How does an antibody grip a surface where aromatic rings and other greasy side chains lie among polar groups and exposed backbone? It must cover the nonpolar parts closely without leaving hydrogen-bonding groups or charges buried and unpaired. That is the problem posed by this site on an XkdX family protein from Fructobacillus.

Target sequence: MDKKYYWKNKRTDNEGKSIYLLKSPFGYISQDSIWQKFSDMSDSVTAFTEEEVIKWGYNPENYVKKEVEND

The binder is an antibody Fv with a heavy chain (HC) and a light chain (LC).

Starting sequences: VH: QVQLVQSGAEVKKPGSSVKVSCKASGYTSTNDVVNWVRQAPGQGLEYLGIIVVDYDFTNYNEKFKGRVTITADKSTSTAYMELSSLRSEDTAVYYCARQEEALSVDEPTILVWGQGTMVTVSS VL: DVVMTQSPLSLPVTLGQPASISCRSSQSHVLPPISNLLYWFQQRPGQSPRRLIYQVSNRDSGVPDRFSGSGSGTDFTLKISRVEAEDVGVYYCMQPHGFLWTFGQGTKLEIK

Computed backbone of the complex, before any changes:
């Protein structure tokens, strides 16, 4: 049912790097410019449904949704 | 039910390196996350870094970048922390702390600590 | 950089009396806007730390109900309703940010 996306913040960090939502090992959604370290590793760390994003208090309008590429 | 056993105490000279091991026993899992923390005598806890074992992904406290390397061997369920260019202020007990990677957001993780490894840096 | 500030740093308490430890977080942009991510650890003398409270107010397994956590935003509190001798040790608040942990300075609880 729920489609997952990568979530890119419309703003960049203080160094101009892109900020994305990503899963902490503690099971919460955080945001950081270290996303590039994870982008090749797992959708379980980098992809979320809109419901999950809203549950953690992020406003979806502040983010660009990017389709998760499947096989 | 997971137990963590760390390698024994070490005495090192300034400028050398130390490698502390942290072996998990009980159930073997490749989804584990291992954190490293140290505590100098009479001081508080200080975080060093993390490895997400399945992906060999590491991230380090900036204070220790360039001197710390965290690795893991999945086949032996053992994580390692290596600290180079040792100084006297690196004298501390080094702990590993293992948690399961959360399968979804909001899942609590189990957290288990090793017994600690004393590293003494002296001439 | 995230800074966790505990108060007090030294806490002598009479057996059977309540104790209260405060923790304040300098806000981090990597935390979710609705954040309940504050952890308390206990370290008894000569032992490894153990997690006491996760996500502000949830007691870990085997933690007596005399321990309680509360707070929100940047201000958090650990309370012990009746201090026992086994409660002697150092208490740390911790907040994860991204994939890293930040500990408070620690509060040493002693029986006076």
């Amino acid at each position: 049912m729920d489609k997952k996306y990568y979530w890119k913040n419309k703003r960049t960090d203080n160094e101009g790097k892109s900020i994305y939502l990503l899963k902490s090992p503690f099971g919460y959604i955080s945001q950081d410019s270290i996303w590039q370290k994870f982008s090749d590793m797992s959708d379980s760390v980098t992809a979320f449904t809109e419901e999950e994003v809203i549950k953690w208090g992020y406003n979806p309008e502040n983010y660009v949704k990017k389709e998760v590429e499947n096989d | 039910q997971v137990q963590l056993v760390q390698s024994g105490a070490e005495v090192k000279k300034p400028g050398s390196s130390v490698k502390v091991s942290c072996k998990a026993s009980g159930y073997t899992s490749t989804n584990d996350v291992v954190n490293w923390v140290r505590q100098a005598p009479g001081q508080g806890l200080e975080y060093l870094g993390i490895i997400v074992v399945d992906y060999d992904f590491t991230n380090y406290n900036e204070k220790f970048k360039g001197r710390v390397t965290i690795t893991a061997d999945k086949s032996t369920s053992t994580a390692y922390m290596e600290l180079s260019s040792l100084r006297s202020e690196d004298t501390a007990v080094y702990y590993c702390a293992r948690q399961e990677e959360a399968l979804s957001v909001d899942e609590p993780t189990i957290l288990v600590w090793g017994q600690g490894t004393m590293v003494t840096v002296s001439s | 950089d995230v800074v966790m500030t505990q108060s007090p740093l030294s806490l002598p308490v009479t057996l059977g009396q309540p104790a209260s430890i405060s923790c304040r977080s300098s806000q981090s942009h990597v935390l979710p806007p609705i954040s309940n991510l504050l952890y308390w650890f206990q370290q008894r003398p000569g032992q490894s730390p153990r997690r006491l409270i996760y996500q502000v107010s949830n007691r870990d397994s085997g933690v007596p109900d005399r321990f309680s956590g509360s707070g929100s935003g940047t201000d958090f509190t650990l309370k012990i309703s009746r201090v026992e001798a086994e409660d002697v040790g150092v208490y740390y608040c911790m907040q994860p940010h991204g994939f890293l942990w930040t500990f408070g300075q620690g509060t040493k609880l002693e029986i006076k």

All structures and binding effects here are computed from a model's assessment of the interface, not measured. Numbering runs sequentially along each chain rather than following an antibody scheme. Each variant is compared with the baseline, the best design up to that point.

What follows from V to L at HC position 33 together with L to V at LC position 37? The original side chains rest against target P25 and Y28, respectively.

Prediction: The pair is tolerated, and the baseline stays. Both new residues keep those partners, suggesting some latitude in aliphatic size. Elsewhere, HC Q99 loses target F26, LC F99 loses target S24, and LC G98 loses its backbone hydrogen bond to target Y28.

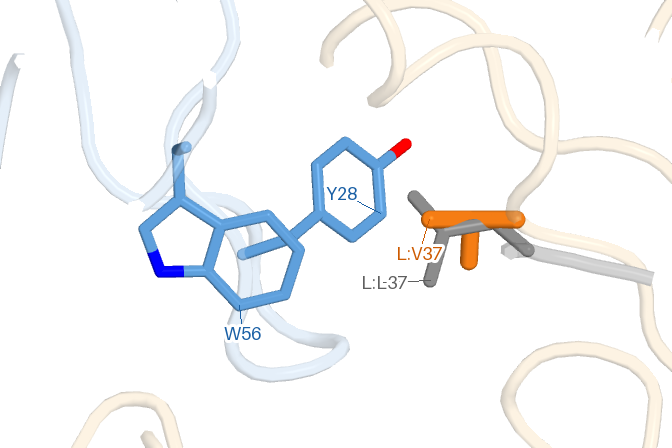
L to V at LC position 37, with the old side chain gray, the new one orange, and target Y28 and W56 blue. Here and below, any dashes link polar atoms that lie close in one sampled model; the text follows the consensus of the predictions, so the two can differ.

How does the design respond to T to D at HC position 109 and L to I at LC position 31? The threonine only grazes target P25, as the leucine does target Y28.

Prediction: This variant is damaging, and the binder cannot be placed reliably. A charge near a nonpolar patch may be costly, but such faint contacts explain little.

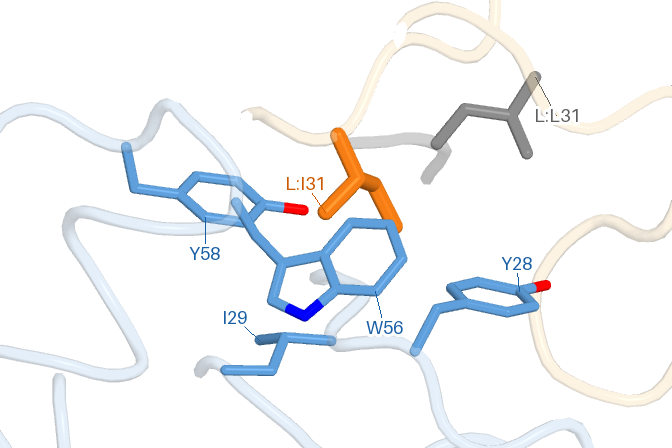
L to I at LC position 31, overlaid on the baseline pose beside target Y28, I29, W56 and Y58.

What about V to P at HC position 105, P to R at LC position 33 and F to M at LC position 99? In that order, the old residues contact target G27 and Y28; target W56; and target L22, S24, P25 and I34.

Prediction: Together they are damaging, leaving the binding geometry uncertain. Losing the broad phenylalanine ring is a plausible cause, though it cannot be separated from the other substitutions.

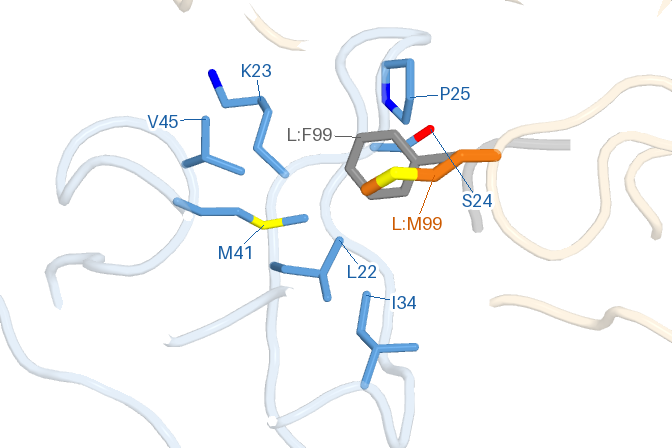
F to M at LC position 99, among target residues including L22, S24, P25 and I34.

HC V33 lies against target P25, and HC Q99 against target F26. What comes of V to I at HC position 33 with Q to R at HC position 99?

Prediction: The effect is damaging, and no dependable complex emerges. Arginine may be too long or too charged for the space beside target F26, although isoleucine could also contribute.

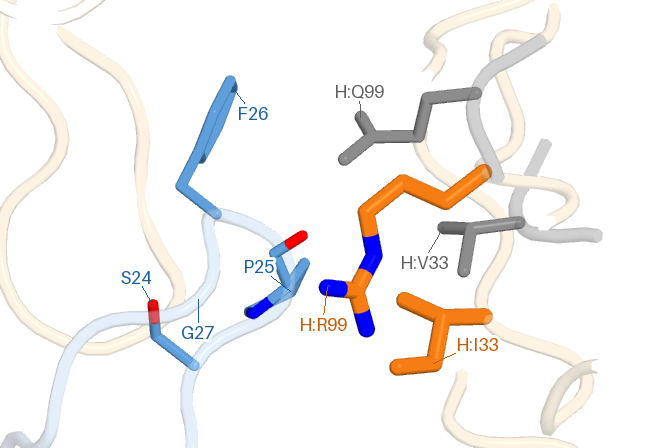
Q to R at HC position 99 and V to I at HC position 33, near target P25 and F26.

LC I34, in CDR-L1, leans on target W56. What does I to G at LC position 34 do?

Prediction: This single substitution is damaging, and the binder's placement becomes unclear. Glycine removes the side chain and loosens the backbone, so the likely cost is lost cover for the tryptophan, a floppier loop, or both.

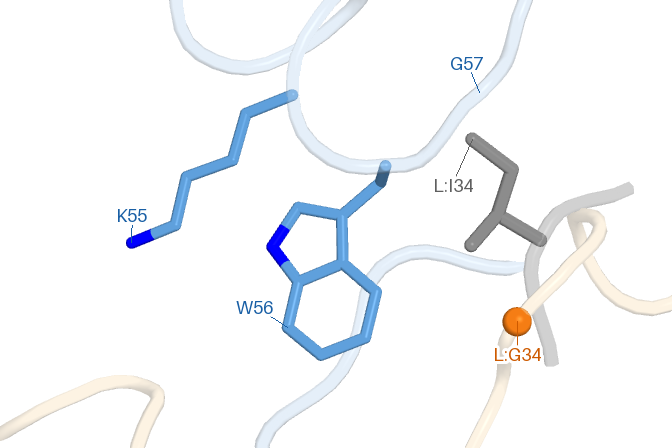
I to G at LC position 34, with target K55, W56 and G57.

And L to S at LC position 37, where leucine meets target Y28?

Prediction: Serine is damaging, with no trustworthy arrangement of the chains. Since valine is tolerated here as part of a pair, the tyrosine ring probably needs a nonpolar neighbour more than it needs leucine specifically.

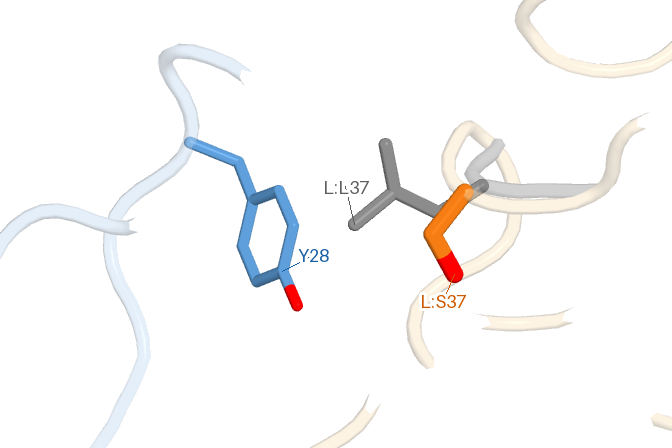
L to S at LC position 37, superimposed on the baseline pose next to target Y28.

What happens with F to T at HC position 57, Q to G at HC position 99 and F to Y at LC position 99? HC F57 brushes target M41, HC Q99 contacts target F26, and LC F99 covers target L22, S24, P25 and I34.

Prediction: The combination is damaging, and its pose is unresolved. Glycine may leave a gap, or the tyrosine hydroxyl may lack a partner, but neither is tested alone.

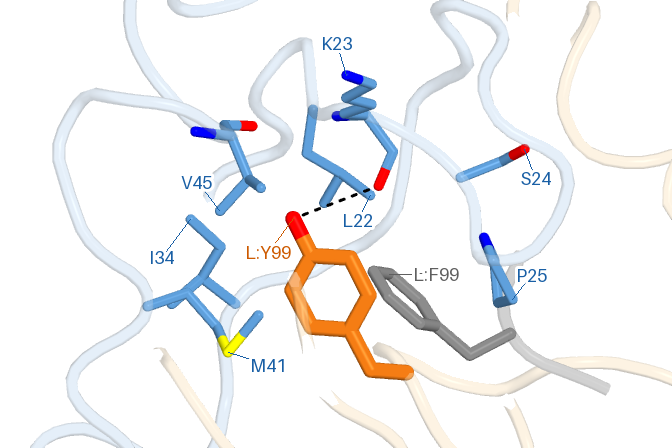
F to Y at LC position 99, with target residues including L22, S24, P25 and I34.

LC P96 sits against target F26 and hydrogen bonds through its backbone to target Y28, while HC D106 has no regular partner. How do D to F at HC position 106 and P to E at LC position 96 fare?

Prediction: They are damaging, and the new contacts cannot be assigned. Replacing a rigid nonpolar ring with a carboxylate beside target F26 is one possible reason.

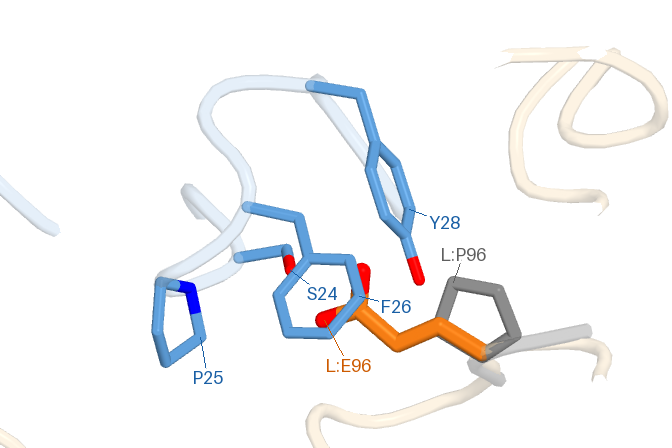
P to E at LC position 96, laid over the baseline pose with target S24, P25, F26 and Y28.

What if P to D at LC position 96 accompanies V to I at HC position 33? The proline engages target F26 and Y28, and the valine target P25.

Prediction: This pairing is also damaging and yields no reliable pose. An acid again replaces the proline, but HC I33 has also appeared in another damaging variant, so either could be responsible.

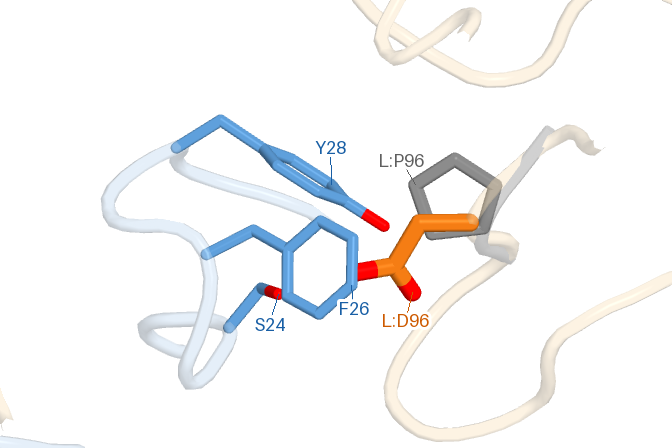
P to D at LC position 96, overlaid on the baseline pose with target S24, F26 and Y28.

Within the LC, what results from L to G at position 31, P to K at position 33 and P to S at position 96? LC L31 skims target Y28, LC P33 meets target W56, and LC P96 engages target F26 and Y28.

Prediction: The result is damaging, with the complex poorly defined. Removing two prolines and adding a glycine may make these loops too flexible to hold their shape.

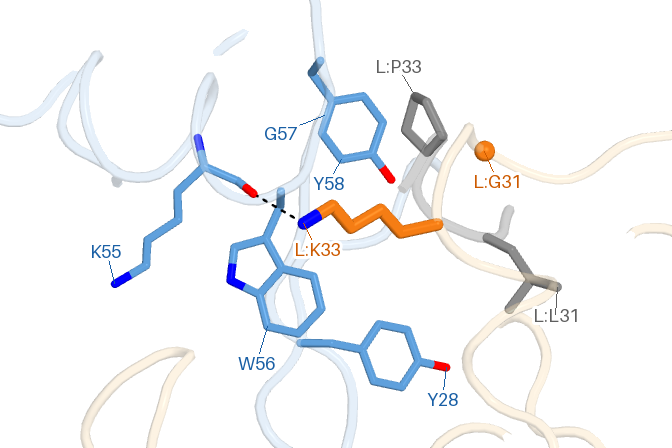
P to K at LC position 33 and L to G at LC position 31, near target Y28, K55 and W56.

LC L37 and LC P96 both contact target Y28, and the proline also touches target F26. What is the effect of L to Y at LC position 37 plus P to N at LC position 96?

Prediction: It is damaging, and no pose is convincing. Tyrosine may crowd target Y28. Every variant lacking LC P96 fares worse, which hints that proline matters, although each carries other substitutions.

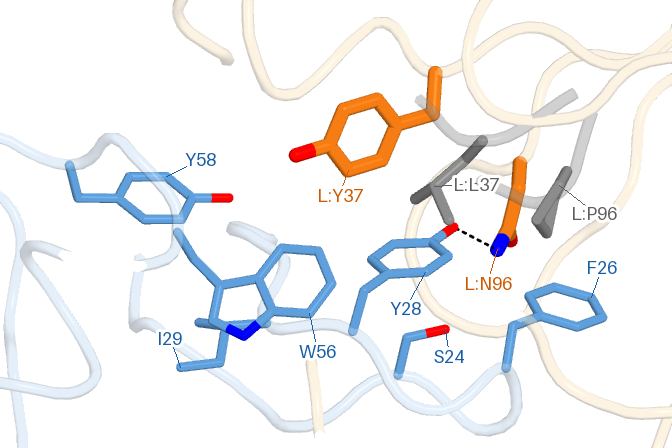
P to N at LC position 96 and L to Y at LC position 37, near target F26, Y28 and W56.

HC E101, in CDR-H3, makes only glancing contact with target P25 and V45. What does E to Y at HC position 101 do?

Prediction: Tyrosine is advantageous, and this variant becomes the baseline. It lies against target K23, S24, P25, M41 and V45 and hydrogen bonds to the backbone of target K23, while LC F99 loses target S24. Tyrosine probably suits this mixed surface because its ring covers nonpolar atoms and its hydroxyl can pair with backbone, without the cost of stripping water from a charge.

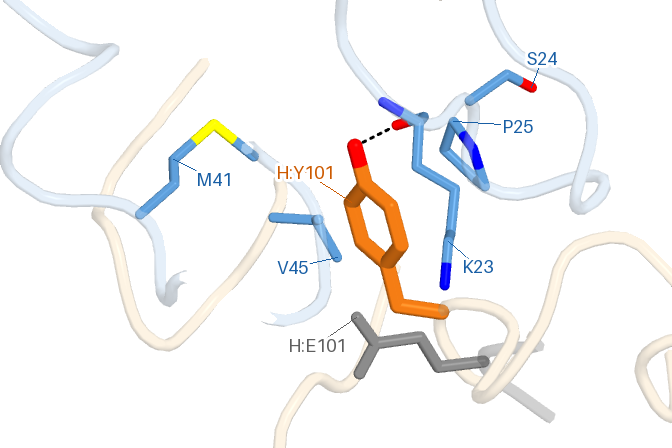
E to Y at HC position 101, with target K23, S24, P25, M41 and V45.

What about D to Y at HC position 56, where aspartate has no consistent contact with the target?

Prediction: The substitution is neutral and is not kept. LC F99 regains target S24, but the tyrosine finds no steady partner. An aromatic ring apparently adds little without a surface to cover.

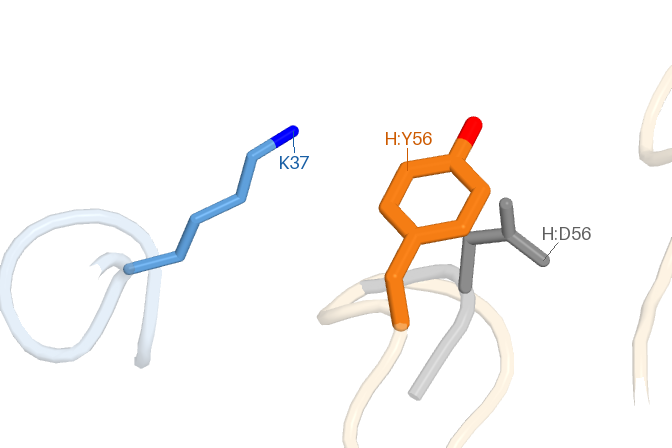
D to Y at HC position 56, with target K37.

In this baseline, HC A102 lightly brushes target K23, P25, F26 and G27, HC V105 contacts target W56, and LC S35 has no stable partner. What follows from A to G at HC position 102, V to G at HC position 105 and S to N at LC position 35?

Prediction: The set is tolerated, leaving the baseline unchanged. HC G102 grazes target S44 and V45, HC G105 grazes target K23, and LC N35 remains unengaged. The two trimmed side chains seem dispensable in this setting.

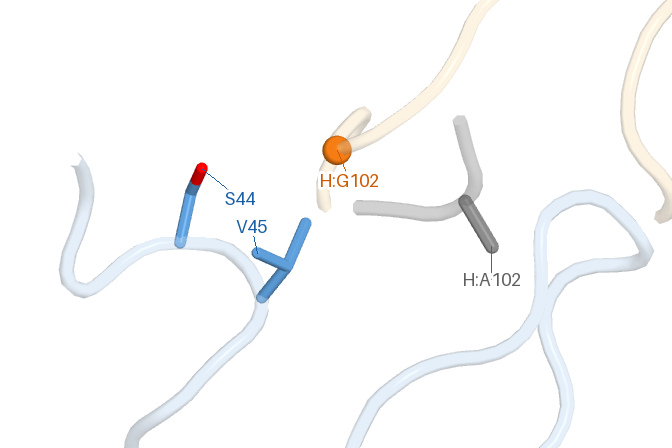
A to G at HC position 102 near target S44 and V45, with the old binder laid onto the new pose.

LC P33 now rests against target G57 and Y58. How does P to I at LC position 33 fare?

Prediction: Isoleucine is tolerated but not carried forward. It contacts target W56, and LC F99 recovers target S24. One packing arrangement seems to replace another, so proline appears inessential here.

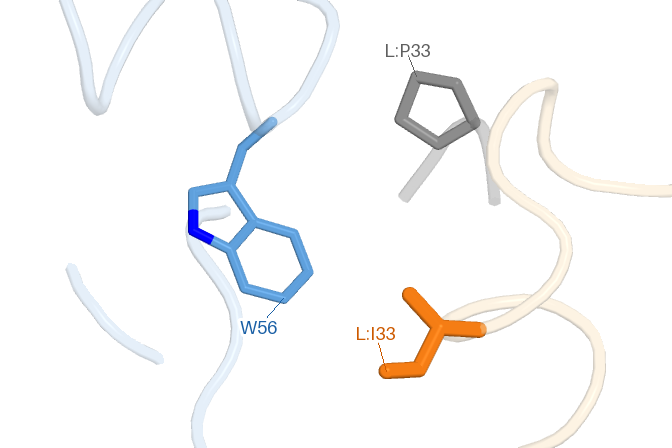
P to I at LC position 33 beside target W56, with the old binder superimposed on the new pose.

What comes of Y to D at HC position 55, F to Y at HC position 57 and P to E at LC position 33? HC Y55 contacts target D40 and M41 and hydrogen bonds to the backbone of target S42. HC F57 meets target I34 and K37, and LC P33 meets target G57 and Y58.

Prediction: The trio is advantageous and enters the baseline. HC D55 keeps target M41 and the backbone bond, adding another hydrogen bond to target S42. HC Y57 lies against target L22 and M41 and hydrogen bonds to target D32. LC E33 and LC L31 contact target W56. Hydrogen bonds also form from the HC D56 backbone to target Q36 and from HC N59 to target D32. This richer polar network around CDR-H2 may explain the gain, but no substitution can be credited alone.

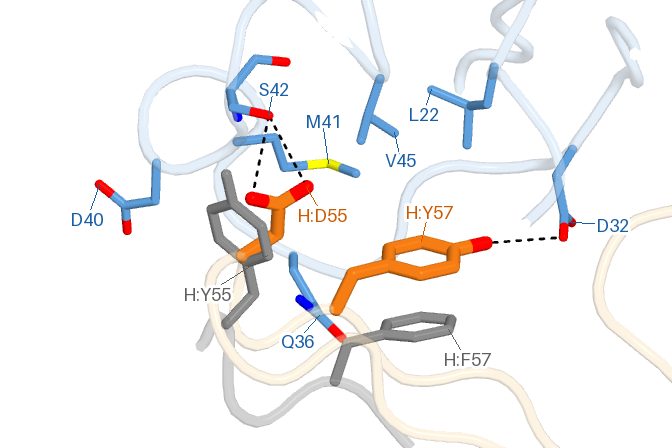
F to Y at HC position 57 and Y to D at HC position 55, near target L22, D32, M41 and S42.

HC D55 touches target M41 and hydrogen bonds to target S42, while LC W101 flanks target F26. What happens with D to Q at HC position 55 and W to L at LC position 101?

Prediction: The outcome is neutral, so the baseline stands. Glutamine bonds to the backbone of target S42 and reaches target V45, and leucine still meets target F26. HC Q99 and HC T109 also move into contact with that ring, perhaps compensating for the smaller side chain, while HC Y57 loses target L22.

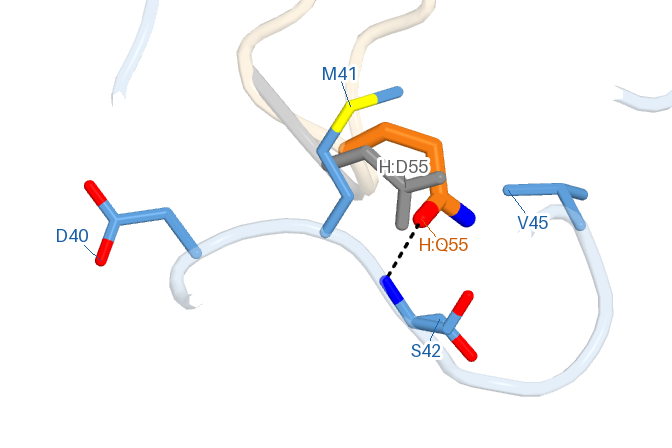
D to Q at HC position 55, with target D40, M41, S42 and V45.

What do N to P at HC position 59 and P to A at HC position 108 do? The asparagine hydrogen bonds to target D32, and the proline has no lasting target contact.

Prediction: The pair is advantageous, and both are kept. HC P59 only skims target W35, HC A108 has no steady partner, and the hydrogen bonds to target D32 from HC positions 57 and 59 disappear. HC K65 gains a salt bridge with target E15, though it also approaches the like-charged target K17. Altered backbone shape may be involved, but the contacts do not clearly explain the gain.

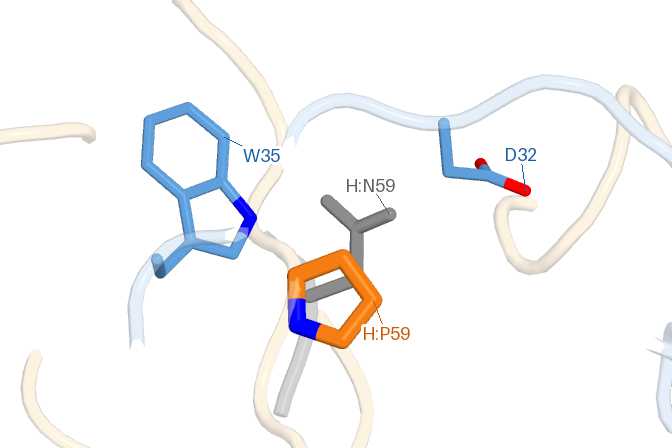
N to P at HC position 59, with target D32 and W35.

This variant is the best overall, and its predicted binding is far better than that of the start. It carries HC D55, Y57, P59, Y101 and A108, together with LC E33. Confidence in its modelled interface is moderate.

Final sequences: VH: QVQLVQSGAEVKKPGSSVKVSCKASGYTSTNDVVNWVRQAPGQGLEYLGIIVVDDDYTPYNEKFKGRVTITADKSTSTAYMELSSLRSEDTAVYYCARQEYALSVDEATILVWGQGTMVTVSS VL: DVVMTQSPLSLPVTLGQPASISCRSSQSHVLPEISNLLYWFQQRPGQSPRRLIYQVSNRDSGVPDRFSGSGSGTDFTLKISRVEAEDVGVYYCMQPHGFLWTFGQGTKLEIK

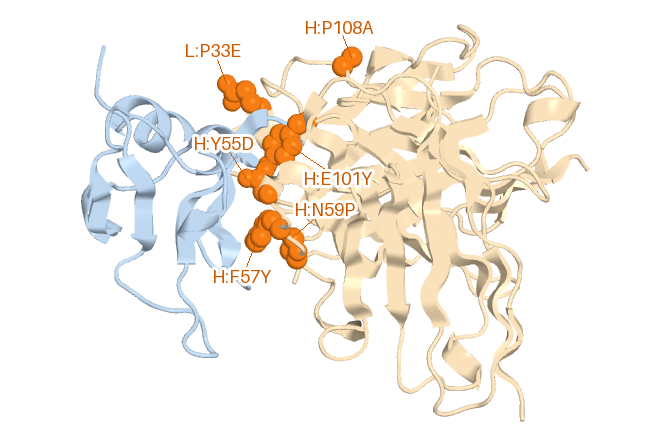
The whole final complex, with the target pale blue, the binder pale orange, and side chains that differ from the start as orange spheres.

What, then, does this target want? The predictions favor close cover for its rings. HC V33 meets target P25; HC Q99 and A102 and LC Y39, P96 and W101 surround target F26; LC I34 and HC V105 span target Y28 and W56; and LC L37 adjoins target Y28. LC F99 covers the stretch from target L22 to P25. The clearest individual preferences are for nonpolar side chains at LC positions 34 and 37, and for tyrosine at HC position 101, where it combines packing with a hydrogen bond to target backbone.

With less certainty, since the substitutions arrive in groups, the predictions favor a hydrogen-bonding residue at HC position 55 facing target S42, tyrosine at HC position 57 near target L22 and M41, and HC P59 paired with HC A108. LC position 33 accommodates isoleucine or glutamate against target W56.

They argue against glycine at LC position 34 and serine at LC position 37. Replacing LC P96, LC F99, LC L31 or HC Q99, or placing a positive charge at LC position 33, also looks risky, although that evidence comes only from combined substitutions.